Designing a minibinder against a bacterial DNA repair methyltransferase

Target, methylated-DNA--protein-cysteine methyltransferase from the Terrabacteria group: MSIAYYDSPVGLLLIEERYGKIVRITNEDYRVHNDESNEVLDEAIKQLDEYFNGKRFEFDLPIEVNGTPYMLKVWNELLKIPYGETISYQELARRVGNEKGARSAGGACGKNNIIIVIPCHRVIGKNGKLTGYTGGLNIKAKLLDLEYKYISE

Starting design, a helical minibinder of 92 residues: MKEELRELLEKMEEAESLEEFGKYARQFFKLFREFRKENPKFHLIGFIREVLGDEGIEQAWRMFDSLMRKFPDEAEDLWEKLEEEYEEEAEQ

Computed backbone of the complex, before any changes:
Amino acid sequence: MSIAYYDSPVGLLLIEERYGKIVRITNEDYRVHNDESNEVLDEAIKQLDEYFNGKRFEFDLPIEVNGTPYMLKVWNELLKIPYGETISYQELARRVGNEKGARSAGGACGKNNIIIVIPCHRVIGKNGKLTGYTGGLNIKAKLLDLEYKYISE
Amino acid sequence: MKEELRELLEKMEEAESLEEFGKYARQFFKLFREFRKENPKFHLIGFIREVLGDEGIEQAWRMFDSLMRKFPDEAEDLWEKLEEEYEEEAEQ
Repeated sequence: MSIAYYDSPVGLLLIEERYGKIVRITNEDYRVHNDESNEVLDEAIKQLDEYFNGKRFEFDLPIEVNGTPYMLKVWNELLKIPYGETISYQELARRVGNEKGARSAGGACGKNNIIIVIPCHRVIGKNGKLTGYTGGLNIKAKLLDLEYKYISE
Repeated sequence: MKEELRELLEKMEEAESLEEFGKYARQFFKLFREFRKENPKFHLIGFIREVLGDEGIEQAWRMFDSLMRKFPDEAEDLWEKLEEEYEEEAEQ
């Protein structure tokens, strides 16, 4: 298990690697662990830097997620949402085969441990509202703005 | 719309109570609803950038930071409530 930090435009990101795969990308308030370096961590930081500079629209990183079968279904559908596009929680629920489960699909989004790369920020409320955890609203809002800005250039 | 939107973001940032914040936030969402009548593809953040540009986005970041700092226990519930009210009105 190896951990690195990346100072991003949306805050301090912790990146965790295990057995050659990225298992966590989370926003943190402070550095708690010592920074490490390896090929997987360095490549993840490189791609995140390219993303934040508008030079990368898709990630090509080895990731591993753990969760219930339902969570895995939700996260797989999130990976299909293209850069600069958004879908509603109702549409996400429909895609995972639970048309009436917008709240539970949203709950699964909130349990995403690999933010940005698994693009939970691309799911928004109906009629353009953010539908947001205000503690995470700053990150979601900034990611949406970044993608809106660069897709329009 | 531009000066009105900028002023509302400023008043939301400066609000000293949840009631005051809510008052200006509802006016903000009214502008967003009006904007979407002619521009239905825009999400909230795209709206702010389209109307106010870089300076408006920076102001929005300060407003969100202010809300969470001043009302850390209530901010999430209030914002969710305001968005639910907006959604009901936008669907009429």

The site had two parts. A target loop running through Lys126, Asn127, Gly128, Lys129, Leu130 and Thr131 offered backbone hydrogen bonds and positive charges. Beside it, a target helix presented Leu137, Asn138, Ala141, Lys142, Leu144, Asp145, Tyr148 and Lys149. Every structure and outcome here was computed, so binding was predicted and never measured. Each trial was compared with the baseline, the best design up to that point.

The first trial was Glu84Asp, in binder helix 5, where the glutamate grazed target Lys129. The substitution was predicted to be tolerated, and the baseline stayed as it was. The shorter aspartate formed a salt bridge with Lys129, while binder Glu76 lost contact with target Tyr133. The added charge pair brought no evident net benefit.

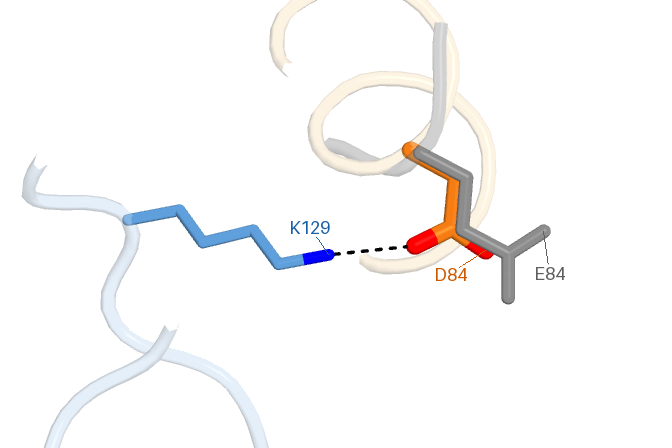
Glu84Asp beside target Lys129, with the old side chain in gray, the new one in orange and target residues in blue. In every panel, a dashed line is a polar contact in that particular model; the text goes by what most predictions agree on, which may be fewer bonds.

Trial 2, Phe64Leu, replaced a ring in binder helix 4 that rested against target Leu137. This was predicted to be advantageous and became the baseline. Leucine only brushed target Leu137, Asn138 and Ala141, and binder Glu76 and Glu83 lost contacts with target residues 132 to 134. The contacts did not explain the gain, though a smaller side chain may have fitted more easily against the target helix.

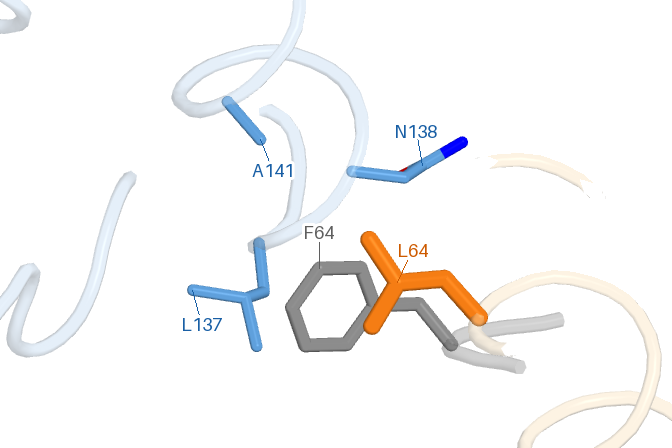
Phe64Leu with target Leu137, Asn138 and Ala141.

Trial 3 made His43Thr in the binder loop before helix 3, where histidine lay against target Ile124 and Gly128. The prediction was severely damaging, and histidine was retained. The variant could not be placed reliably on the target. Threonine, short and branched, probably could not fill the space occupied by the flat ring.

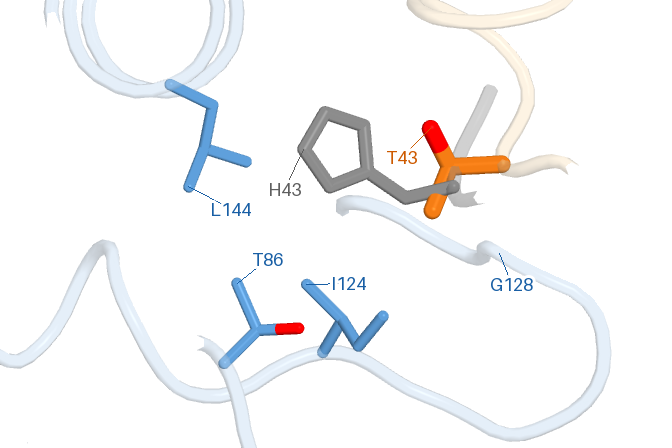
His43Thr with target Thr86, Ile124, Gly128 and Leu144.

Arg49Val followed in trial 4. This arginine in binder helix 3 formed a salt bridge with target Asp145 and leaned on Tyr148 and Lys149, despite sharing the lysine's charge. Valine was predicted to be highly damaging and was dropped. No dependable binding arrangement emerged. Valine has neither the charge to pair with Asp145 nor the reach to lie along Tyr148, and it suits helices less well, so several losses may have combined.

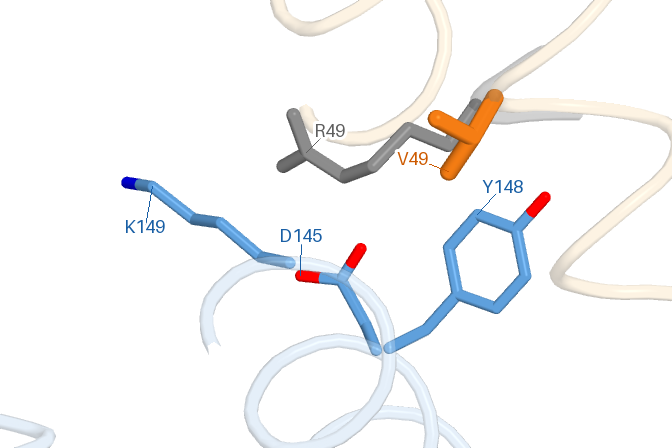
Arg49Val with target Asp145, Tyr148 and Lys149.

In trial 5, Gly46Ala changed a residue of binder helix 3 that made only slight contact with target Tyr148. Predicted to be advantageous, it joined Leu64 in the baseline. The new methyl group sat against the tyrosine. It probably filled a small gap, and alanine's preference for helices may also have steadied this segment.

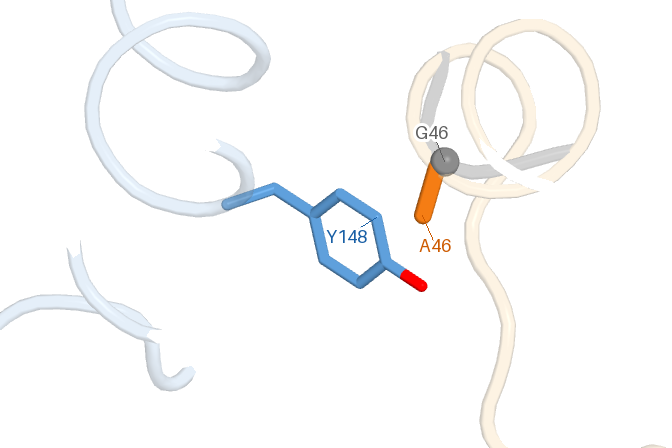
Gly46Ala beside target Tyr148.

Trial 6 combined Leu44Lys in binder helix 3 with Tyr86Phe in helix 5. Leu44 touched target Leu130 and shared a backbone-to-backbone hydrogen bond with Gly128. Tyr86 contacted target Asn127 and Lys129 and hydrogen-bonded to the Asn127 backbone. Together the substitutions were predicted to be very damaging, and neither was kept. Lys44 still bonded to the Gly128 backbone but lost Leu130, while Phe86, lacking the hydroxyl, made no consistent target contact. Binder Phe32 and His43 also lost Gly128. A weakened hold on the target loop was the likely cause, but the blame could not be divided between the substitutions.

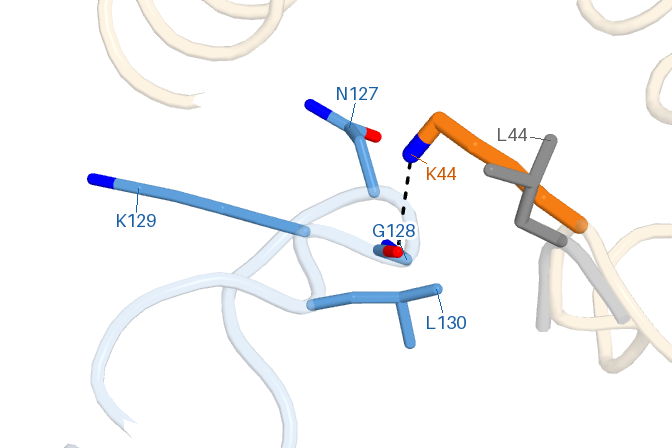
Leu44Lys with target Asn127, Gly128, Lys129 and Leu130.

Trial 7 repeated His43Thr on the baseline carrying Ala46, in which histidine touched target Leu144 as well as Ile124 and Gly128. Once more a severely damaging result was predicted, and the baseline stood. The complex again had no trustworthy geometry, suggesting that threonine suited this position poorly in either background.

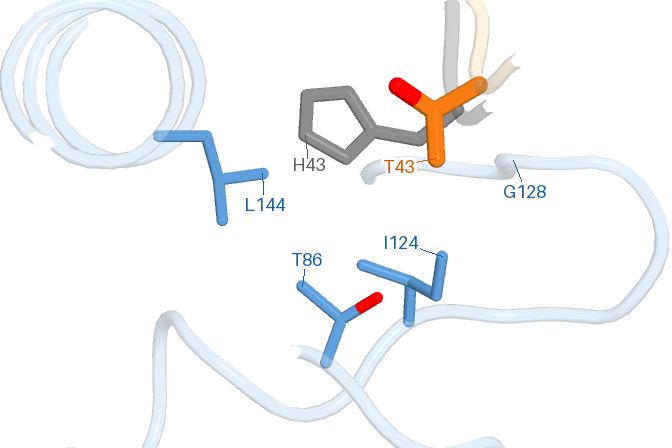
His43Thr in the Ala46 background, with target Thr86, Ile124, Gly128 and Leu144.

Trial 8 was Phe32His in binder helix 2, whose phenyl ring covered target Gly128. It was set aside as strongly damaging in the prediction. Histidine merely skimmed Asn127 and Gly128. Binder Tyr86 lost its hydrogen bond to target Asn127, and Glu87 its salt bridge with Lys129. Glycine leaves the backbone exposed, and a broad nonpolar ring probably covered it better than a smaller, polar one.

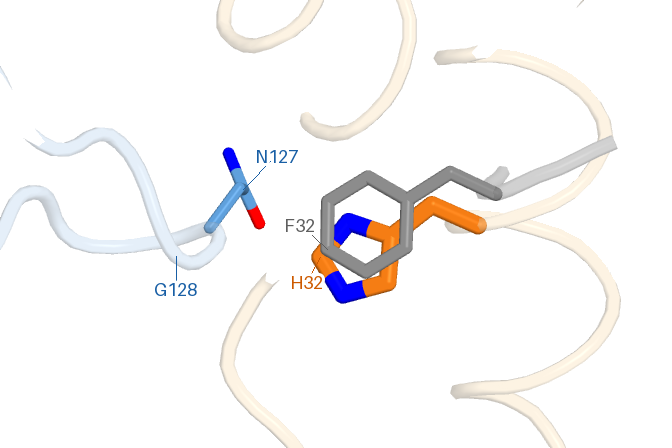
Phe32His with target Asn127 and Gly128.

In trial 9, Glu83Val replaced a side chain in binder helix 5 that touched target Lys129 and hydrogen-bonded to the backbone of Leu130 and Thr131. The substitution was predicted to be highly damaging, so glutamate stayed. Valine kept the Lys129 contact but lost both hydrogen bonds, and the Glu87 salt bridge also disappeared. New contacts from binder Phe29, Phe32 and Glu80 apparently could not replace a carboxylate anchored to the loop's backbone.

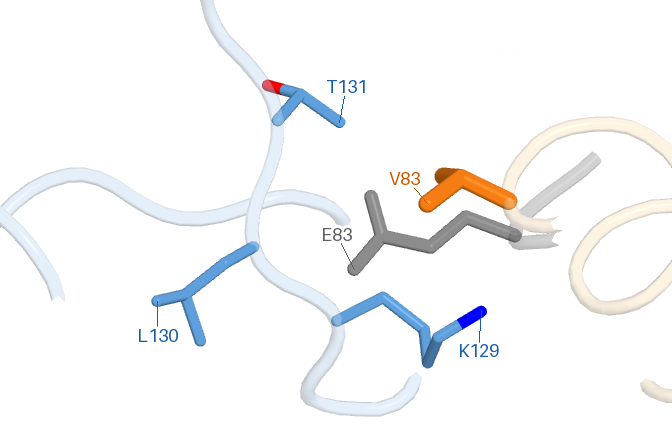
Glu83Val with target Lys129, Leu130 and Thr131.

Trial 10 tried His43Asn at the binder position touching target Ile124, Gly128 and Leu144. Asparagine was predicted to be severely damaging and was discarded. Like threonine, it left the binder's placement uncertain. Asparagine can mimic some of histidine's hydrogen bonding, so the ring's size and shape seemed to matter more than polarity alone.

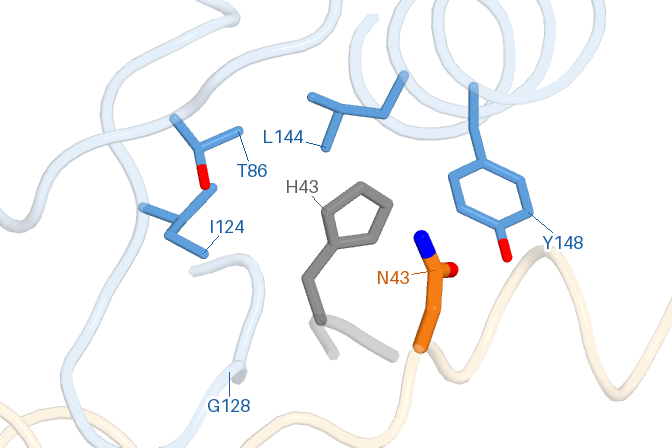
His43Asn laid onto the earlier design's pose, with target Thr86, Ile124, Gly128, Leu144 and Tyr148.

Glu50Lys, in trial 11, reversed the charge of a residue in binder helix 3 that hydrogen-bonded to target Tyr148. The predicted effect was damaging, and the baseline was unchanged. Lysine lost the bond and barely reached the tyrosine. It cannot accept a hydrogen bond, and extra positive charge near binder Arg49 and target Lys149 may have been unfavorable too.

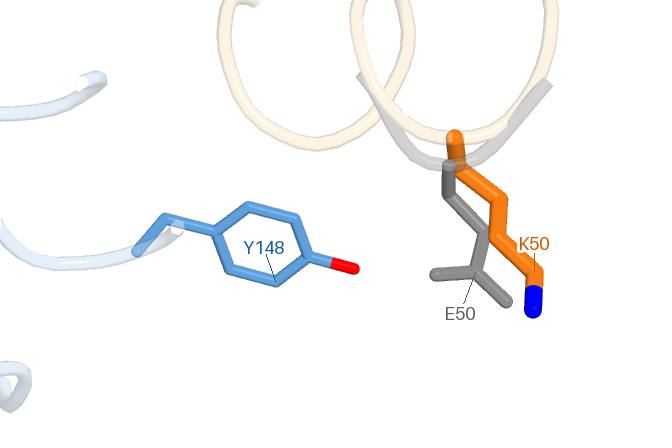
Glu50Lys beside target Tyr148.

Trial 12 introduced Ile57Arg in binder helix 4, where isoleucine rested against target Asp145. This was predicted to be damaging and was not carried forward. Arginine formed a salt bridge with Asp145, but the binder shifted, separating Phe32 from target Gly128 and Arg36 from the Asn127 backbone. Since Asp145 had a partner in binder Arg49 in the baseline, another long cation may have offered too little to justify the displacement.

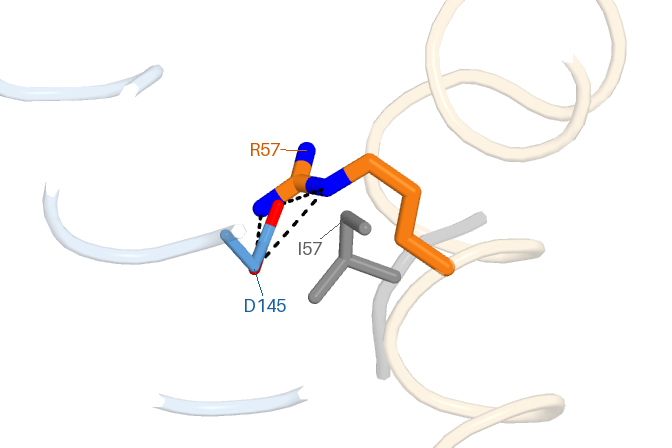
Ile57Arg beside target Asp145.

Trial 13 paired Trp61Leu in binder helix 4 with Asp77Ala in helix 5. The tryptophan lay across target Ala141, Lys142 and Asp145, whereas Asp77 had no lasting target contact. The pair was predicted to be advantageous, and both entered the baseline. Leu61 kept Ala141 and Lys142, and Ala77 stayed clear of the target. Binder Ile45 gained target Leu144, while Leu64 and Asp65 engaged Asn138, the latter through a hydrogen bond; binder Phe42 and Glu87 lost contact with Tyr148 and Lys129, respectively. Less bulk may have let the helices settle together, or alanine may have stabilized helix 5. Neither substitution was tested alone.

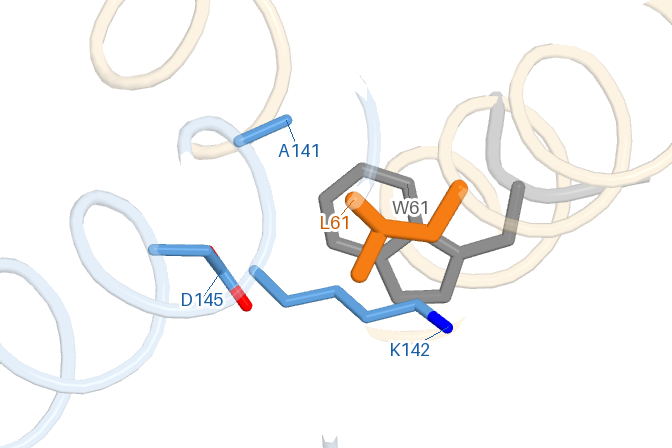
Trp61Leu with target Ala141, Lys142 and Asp145.

Trial 14, Glu87Asp, shortened a side chain in binder helix 5 that touched target Lys126 and hydrogen-bonded to Asn127. It was predicted to be tolerated, leaving the baseline in place. Aspartate preserved both interactions and added a salt bridge with Lys129. As in the first trial, that pairing brought no clear gain, perhaps because water competes well for exposed charges.

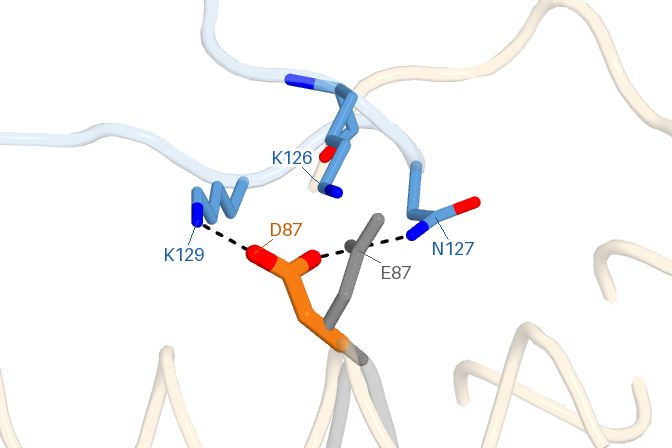
Glu87Asp with target Lys126, Asn127 and Lys129.

Trial 15 combined Lys23Glu in binder helix 2 with Glu87Asp. Lys23 had no regular target partner, and Glu87 contacted target Lys126 and Asn127. The combination was predicted to be tolerated but did not replace the baseline. Glu23 remained out of contact, and Asp87 again bridged to Lys129, so the charge reversal appeared to add little.

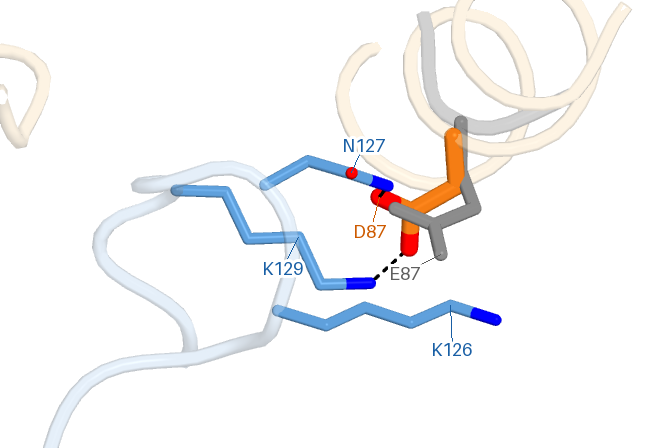
Glu87Asp from the variant also carrying Lys23Glu, with target Lys126, Asn127 and Lys129.

The best design came from trial 13 and carried Gly46Ala, Trp61Leu, Phe64Leu and Asp77Ala. It was predicted to bind far better than the starting design, with a confidently modelled interface.

Final design: MKEELRELLEKMEEAESLEEFGKYARQFFKLFREFRKENPKFHLIAFIREVLGDEGIEQALRMLDSLMRKFPDEAEALWEKLEEEYEEEAEQ

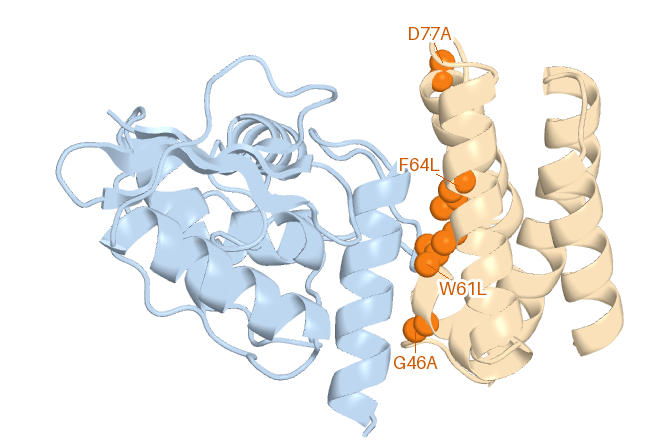
The final complex, with the target in pale blue, the binder in pale orange and side chains that differ from the start as orange spheres.

At the target loop, the predictions favored rings and backbone hydrogen bonds: binder Phe32 over Gly128, His43 against Ile124 and Gly128, and Glu83 bonded to Leu130 and Thr131. Binder Leu44 and Tyr86 also held this loop and appeared worth preserving, although they were only changed together. Along the target helix, the predictions favored Arg49 for Asp145, Ala46 and the hydrogen-bond acceptor Glu50 for Tyr148, and moderate aliphatic side chains at binder positions 57, 64 and, less certainly, 61. They argued against smaller polar residues at 32 or 43, valine at 49 or 83, and positive charges at 50 or 57. Extra salt bridges to target Lys129 offered no clear predicted advantage.